Mutating a minibinder against a Sinorhizobium transcriptional regulator

The target was a putative transcriptional regulator of the myo-inositol catabolic operon from Sinorhizobium, possibly a single domain of it.

Target sequence: MKTSEVTKPPTDVMELKGMFASRSLRLPKQLEQVARLALARPDVIAFGSARSIAAVCSVSPTSVTRLATALGFDSFQDFKLFFQQHLRRTANSETGGCF

Starting binder, 94 residues: LEELREIHRRLAEAMEEVSSPEMKEILRSAYEYMGEIVEMMERLESGELPPEEFTEEDREDVENNRKFKKEFVDQVLRVERKKRAREFEERVHN

Co-folded model of the target and the binder:
Amino acid sequence: MKTSEVTKPPTDVMELKGMFASRSLRLPKQLEQVARLALARPDVIAFGSARSIAAVCSVSPTSVTRLATALGFDSFQDFKLFFQQHLRRTANSETGGCF
Amino acid sequence: LEELREIHRRLAEAMEEVSSPEMKEILRSAYEYMGEIVEMMERLESGELPPEEFTEEDREDVENNRKFKKEFVDQVLRVERKKRAREFEERVHN
Repeated sequence: MKTSEVTKPPTDVMELKGMFASRSLRLPKQLEQVARLALARPDVIAFGSARSIAAVCSVSPTSVTRLATALGFDSFQDFKLFFQQHLRRTANSETGGCF
Repeated sequence: LEELREIHRRLAEAMEEVSSPEMKEILRSAYEYMGEIVEMMERLESGELPPEEFTEEDREDVENNRKFKKEFVDQVLRVERKKRAREFEERVHN
């Protein structure tokens, strides 16, 4: 039994990046393309759809949902929620960034 | 559908209202993707898009984007208004 499967989703984008950097994930080519988009353009994941994301990556919509499961999310919608919460934090921090 | 068009319109108005170039670009992205959703729903309503091509996942995506973009634009405008209120206070103290 391989222990490389992710059983818990990341809690923030930094943790997600660490998962890819540590080589703890083995992703087929199509899933890797979606993952690269998610790291480069979180807004595309947050604002888009499975259909639009698949079109951007030239993959199947199934590949988009499979990536979410591979990362430990319960669904594609939970995967999107993760990025949506990231954008909400970004919007808050731009106005509260005084030190 | 009418609510989707309203949110799309509000995103464009927010882009003009905010001063941050970074926030303008984020709102532009939201605006562009919201436009695609509005167009898809218009095609579905007109009969150009067959119902079997509109999956349950597509429906969930539309509802999720509607709620999120409405909440996001509300949050961004609330933050911008707070920033303006601080600027007014500075002007009044002169």

The site on the target was mostly helical and drew on two stretches. One ran from Arg41 to Ser52 and included Asp43, the aromatic Phe47 and Arg51. The other ran from Phe76 to Phe99, mixing nonpolar Leu87 and Ala91 with polar Gln77, Lys80, Gln84, Arg88 and Asn92. The starting binder faced this surface with its second and third helices, gathering its Ile26, Ser29, Ala30, Tyr33, Phe68, Lys69 and Phe72 around target Phe47.

All structures, and all gains, losses and ties in binding, were computed rather than measured. Each candidate was made by mutating the parent, meaning the best binder so far, and was compared with it.

Candidate 1. Against the parent, p.Gln75Arg/p.Arg84Leu was computed to be flat for binding. In helix 3, Gln75 had hydrogen-bonded to target Asn92 and the backbone of target Arg88. Arginine kept the first bond and lay against target Arg88 and Ala91, but brought two positive charges together, perhaps cancelling the added packing. Binder position 84 made no lasting target contact. The starting design remained the parent.

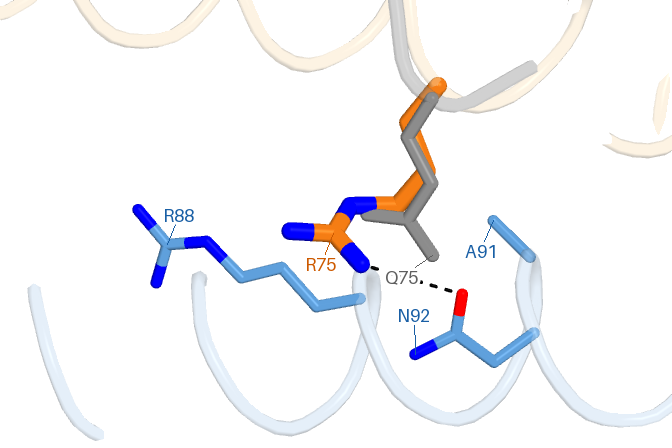
Binder p.Gln75Arg near target Arg88, Ala91 and Asn92, with the old side chain gray, the new one orange and target residues blue. In every panel, a dashed line is a polar contact in that particular model; a bond that most other predictions lack is treated as absent in the text.

Candidate 2. For p.Met23Phe/p.Phe68Met/p.Lys69Arg, the predicted call was reduced binding. Met23 had rested on target Ala91, Phe68 had spanned target Phe47, Gln84 and Arg88, and Lys69 had lain against target Phe47 and bonded to its backbone. The mutant could not be placed reliably, so its contacts offered no explanation. It was dropped.

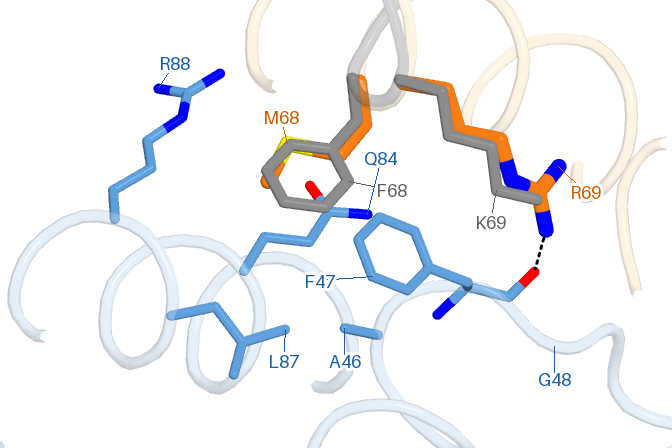
Binder p.Phe68Met/p.Lys69Arg with target Phe47, Gln84 and Arg88.

Candidate 3. With p.Glu60Tyr/p.Asn65Tyr, the binder was expected to hold the target less avidly. In helix 3, Glu60 had no stable target partner, whereas Asn65 hydrogen-bonded to the backbone of target Gly48. An aromatic ring may have been too bulky to replace that small amide, though no dependable model of the complex emerged to show it. The parent stayed.

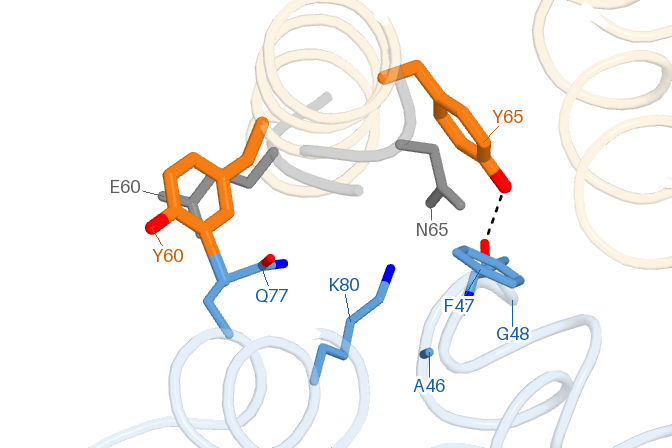
Binder p.Glu60Tyr/p.Asn65Tyr with target Phe47, Gly48, Gln77 and Lys80.

Candidate 4. The computed effect of p.Glu22Gln/p.Glu53Lys/p.Phe68Ala was about neutral. Binder positions 22 and 53 only grazed the target. Ala68 still met target Gln84 but no longer reached Phe47 or Arg88. Binder Ile26 and Ser29 also left target Phe47, and Phe72 left target Ala91. New packing of binder Phe72 and Gln75 against target Arg88 may have compensated. The ring at position 68 thus seemed dispensable here, but nothing was carried forward.

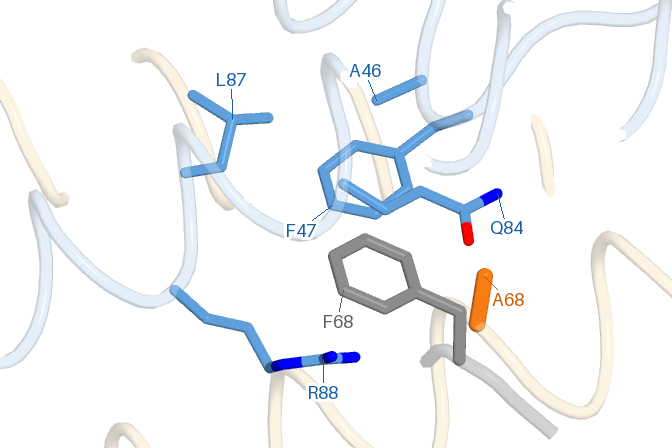
Binder p.Phe68Ala with target Phe47, Gln84 and Arg88.

Candidate 5. Next came p.Ile26Met/p.Asn65Phe/p.Arg86Lys, predicted to reduce binding. Ile26 in helix 2 had rested on target Phe47, while Arg86 had no persistent target contact. No reliable binding arrangement was found. Phenylalanine could not reproduce the side-chain hydrogen bond of Asn65, which again cast suspicion on a ring there, although Met26 could equally have been responsible. The parent was kept.

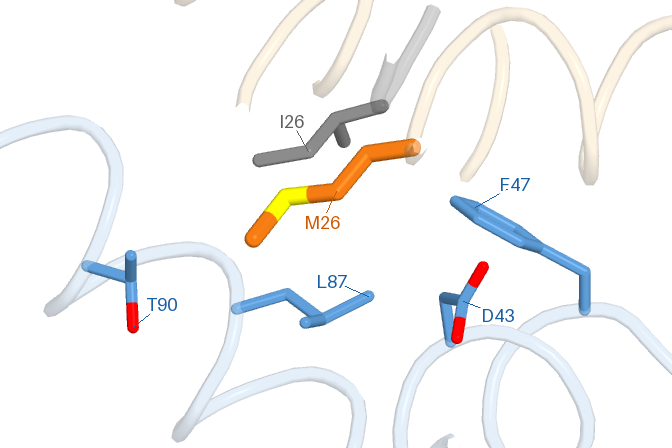
Binder p.Ile26Met with target Asp43, Phe47 and Leu87.

Candidate 6. With p.Glu22Leu/p.Tyr33Arg/p.Lys83Arg, the binder was predicted to bind more avidly. Tyr33 in helix 2 had covered target Val44, Phe47 and Gly48. Arginine, with a hydrocarbon stem and a hydrogen-donating tip, both lay against target Phe47 and bonded to its backbone. Binder Asn65 switched its bond from target Gly48 to that same backbone, while Lys69 lost its bond there. Binder Glu25 gained a salt bridge to target Arg41, and Phe68 reached target Leu87. Since Leu22 only brushed the target and Arg83 made no lasting contact, Arg33 was the likeliest contributor, though it was not tested alone. All three mutations passed into the new parent.

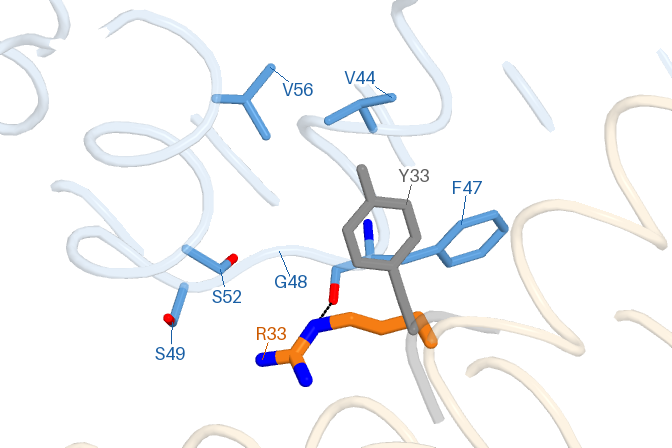
Binder p.Tyr33Arg with target Val44, Phe47 and Gly48.

Candidate 7. Against that parent, p.Lys69Asn/p.Ala85Met was computed to be positive for binding. Asn69 touched target Phe47 as lysine had, and binder position 85 stayed out of the interface. Binder Asp61 gained a hydrogen bond to target Gln77, while Met23, Asn64 and Phe68 lost contacts with target Thr90, Lys80 and Leu87, respectively. A short, neutral side chain may have suited a region now served by binder Arg33, but the contacts gave no clear cause. This candidate became the parent.

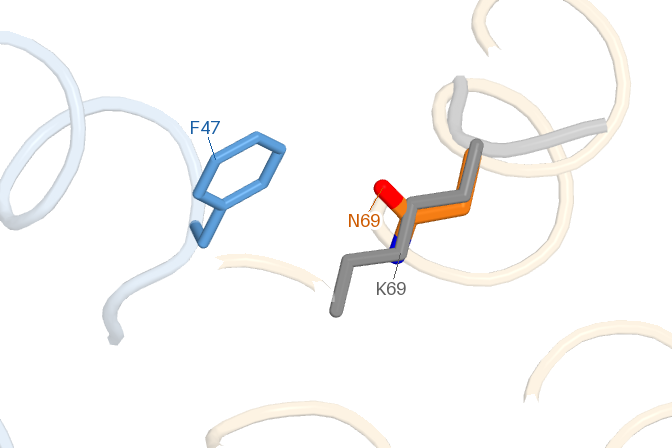
Binder p.Lys69Asn beside target Phe47.

Candidate 8. For p.Ser29Arg/p.Phe68Ser, the predicted call was greatly reduced binding. Ser29 in helix 2 had sat against target Asp43 and Phe47, hydrogen-bonding to the former. Arginine might have been expected to pair with that acid, yet no trustworthy complex emerged. Crowding at position 29 was plausible, since a small residue at 68 had been tolerated in the earlier parent, but Ser68 could not be cleared of blame. Both were discarded.

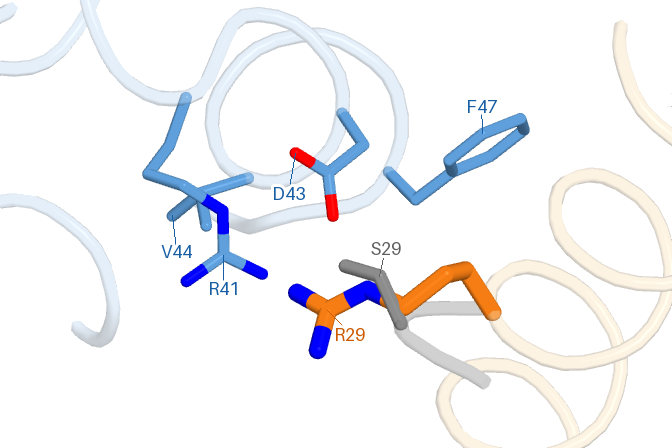
Binder p.Ser29Arg with target Arg41, Asp43 and Phe47.

Candidate 9. With p.Glu71Asp/p.Val79Gln, the binder was expected to bind much as before. Shortening Glu71 in helix 3 broke its salt bridge to target Arg88. Farther along, Gln79 packed against and hydrogen-bonded to target Asn92, which valine had scarcely reached. Either the effects cancelled or both were small. The parent stood.

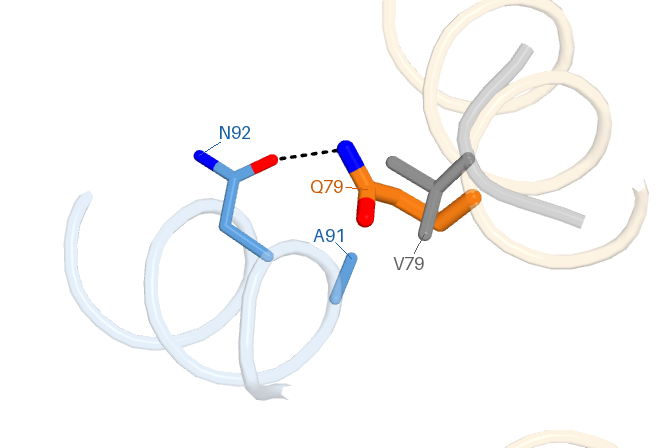
Binder p.Val79Gln with target Ala91 and Asn92.

Candidate 10. The computed result for p.Glu45Ala/p.Glu71Asp was flat. Binder position 45 in helix 2 did not engage the target. Asp71 again fell short of bridging to target Arg88, this time with no new bond to compensate. The bridge therefore seemed to contribute little, as often happens when water competes for charged groups. Neither mutation was kept.

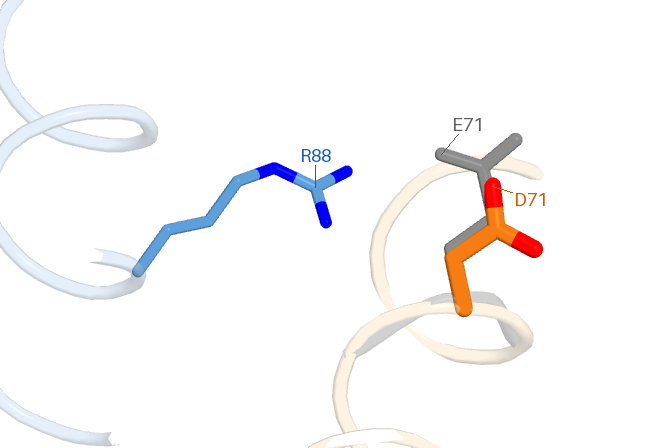
Binder p.Glu71Asp beside target Arg88.

Candidate 11. Next came p.Ile26Lys/p.Glu53Trp, predicted to reduce binding sharply. Ile26 had touched both target Phe47 and Leu87, whereas lysine kept only Leu87, and binder Arg33 lost its backbone bond to the target. Placing a charge in this nonpolar patch was the probable cost. A new bond from the backbone of loop residue Trp53 to target Arg51, and some repacking along helix 3, did not rescue the candidate, which was dropped.

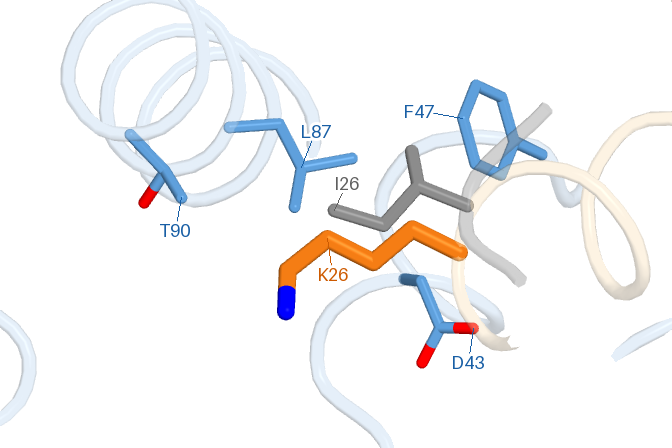
Binder p.Ile26Lys with target Asp43, Phe47 and Leu87.

Candidate 12. With p.Ser29Val/p.Arg81Lys/p.Arg91Lys, modelled binding stayed about the same. Valine gave up the hydrogen bond to target Asp43 but fitted against target Asp43, Val44 and Phe47, apparently a fair exchange. Binder Asn64 and Asn65 picked up target Lys80, while Asp61 lost its bond to target Gln77. Neither new lysine engaged the target, and the parent was retained.

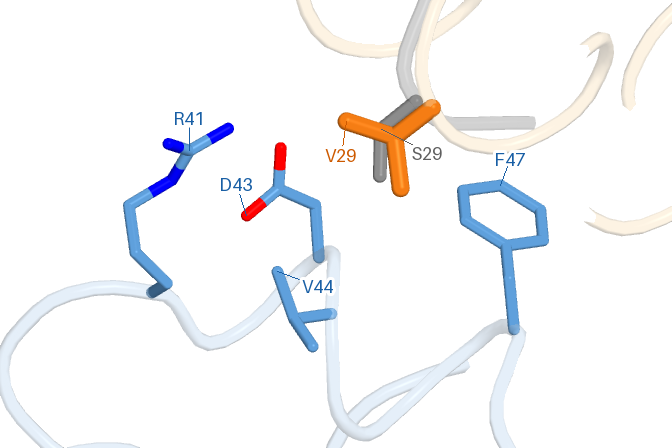
Binder p.Ser29Val with target Asp43, Val44 and Phe47.

Candidate 13. Against the parent, p.Ser29Val/p.Arg43Lys was computed to be flat for binding. Val29 packed as in the previous candidate, and binder position 43 lay outside the interface. Recurring with a different companion mutation, this result suggested that compactness mattered more at position 29 than a hydroxyl did. The parent did not change.

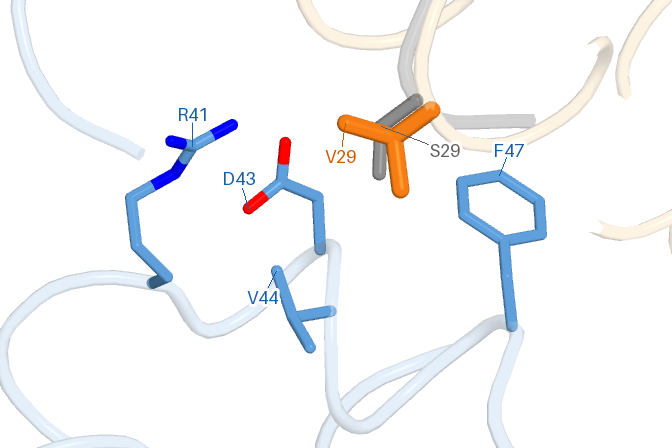
Binder p.Ser29Val near target Arg41, Asp43, Val44 and Phe47.

Candidate 14. For p.Val79Gln/p.Arg91Lys, the predicted call was no real change in binding. Gln79 again bonded to target Asn92, now with binder Glu71 intact, and Lys91 found no target partner. The extra hydrogen bond seemed to buy little, perhaps because it merely replaced bonds to water. Neither mutation was adopted.

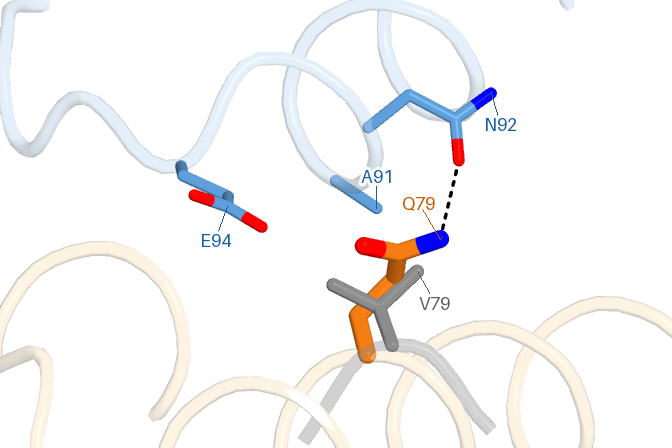
Binder p.Val79Gln with target Ala91, Asn92 and Glu94.

Candidate 15. With p.Val38Ile/p.Arg84Lys/p.Asn94Gln, the binder was expected to hold the target about as before. These conservative mutations lay in helix 2, helix 3 and the chain's end. None of the positions touched the target consistently before or after, which fitted the result. The parent remained.

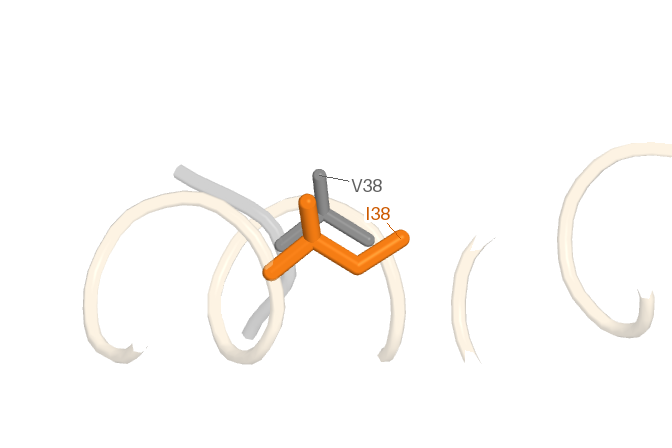
Binder p.Val38Ile, with no target residue near enough to draw.

Candidate 16. The computed effect of p.Ser29Tyr/p.Arg33Leu/p.Phe68Leu was negative for binding. The binder shifted on the target. Tyr29 lay against target Arg41 and Asp43, and Leu68 against target Gln77, Lys80 and Leu81, so both positions had left target Phe47. Leu33 still touched that residue, but its side chain could not donate a hydrogen bond. The salt bridges of binder Glu25 and Asp61 also disappeared. No single mutation could be blamed, and none was kept.

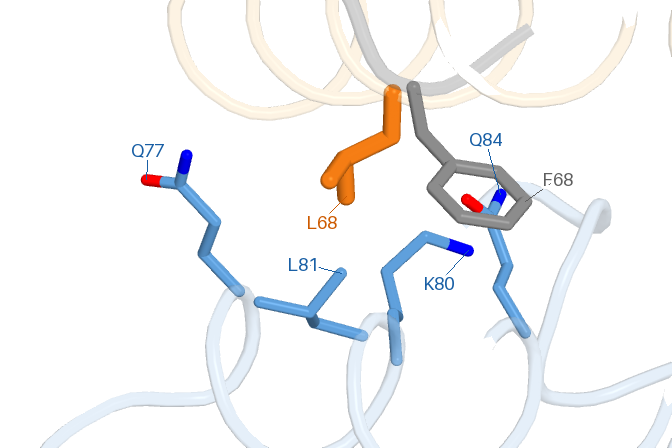
Binder p.Phe68Leu with target Gln77, Lys80, Leu81 and Gln84, the old binder overlaid on the new pose.

Candidate 17. Next came p.Ser29Val/p.Val79Gln/p.Arg84Lys, predicted to leave binding essentially unchanged. Val29 again added packing against target Val44, Gln79 bonded to target Asn92, and binder Lys84 stayed clear of the interface. Combining tolerated mutations revealed no hidden benefit, so the parent stood.

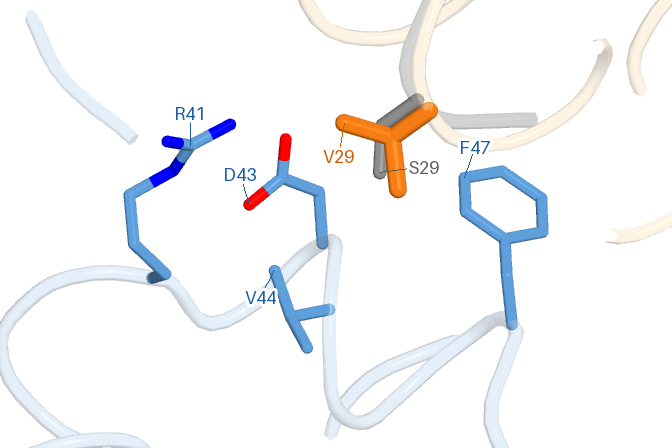
Binder p.Ser29Val among target Asp43, Val44 and Phe47.

Candidate 18. With p.Ile26Leu/p.Glu57Leu, the binder was predicted to bind less avidly. Leu26 kept target Leu87 but traded target Phe47 for Asp43. Binder Arg33 lost its backbone bond and Glu25 its salt bridge, although Leu57 in helix 3 settled against target Ala50. Because leucine and isoleucine differ only in branching, shape may have mattered at position 26, though an effect of Leu57 could not be excluded. The parent was kept.

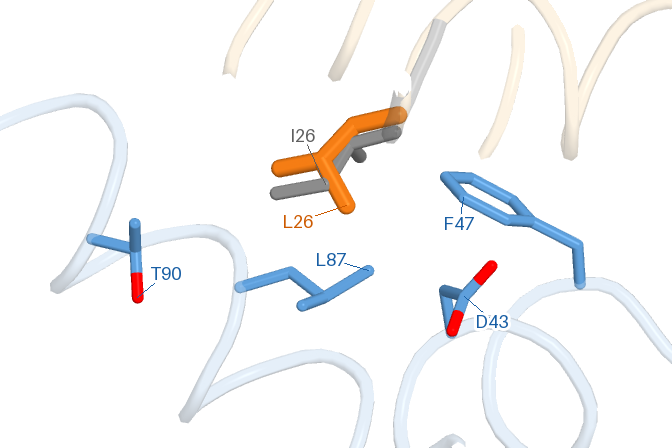
Binder p.Ile26Leu with target Asp43, Phe47 and Leu87.

The best design overall was candidate 7, carrying p.Glu22Leu/p.Tyr33Arg/p.Lys69Asn/p.Lys83Arg/p.Ala85Met. It was predicted to bind far better than the starting design, and its interface was modelled with confidence.

Final sequence: LEELREIHRRLAEAMEEVSSPLMKEILRSAYERMGEIVEMMERLESGELPPEEFTEEDREDVENNRKFNKEFVDQVLRVERKRRMREFEERVHN

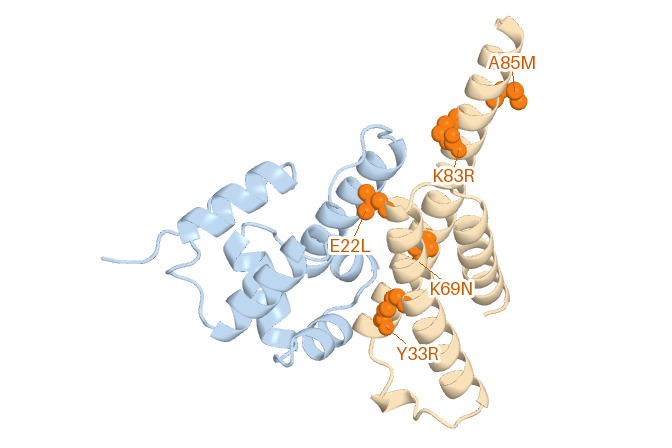
The whole final complex, with the target pale blue, the binder pale orange and side chains differing from the start as orange spheres.

The predictions favored a binder that enclosed target Phe47 and hydrogen-bonded to its backbone. On helix 2, that meant branched, nonpolar Ile26, a compact serine or valine at 29, small Ala30 and the long donor Arg33, with Glu25 pairing with target Arg41. On helix 3, Phe68 and neutral Asn69 completed the enclosure, and Phe72 covered target Leu87 and Ala91. Around this core, binder Asp58, Asp61 and Arg86 met opposite charges on target Arg51, Lys80 and Glu94, while binder Asn64 and Gln75 supplied hydrogen bonds. Parts of the rim appeared forgiving, since losing the salt bridge at binder position 71 or adding a bond at 79 changed little.

The predictions argued against replacing binder Ile26, especially with a charged residue, and against bulky side chains at 29, aromatic rings at 65 and leucine in place of Arg33. The evidence at 68 was mixed, with alanine tolerated but methionine, serine and leucine each appearing in poorer candidates. Because every candidate combined mutations, all of these preferences remained inferences.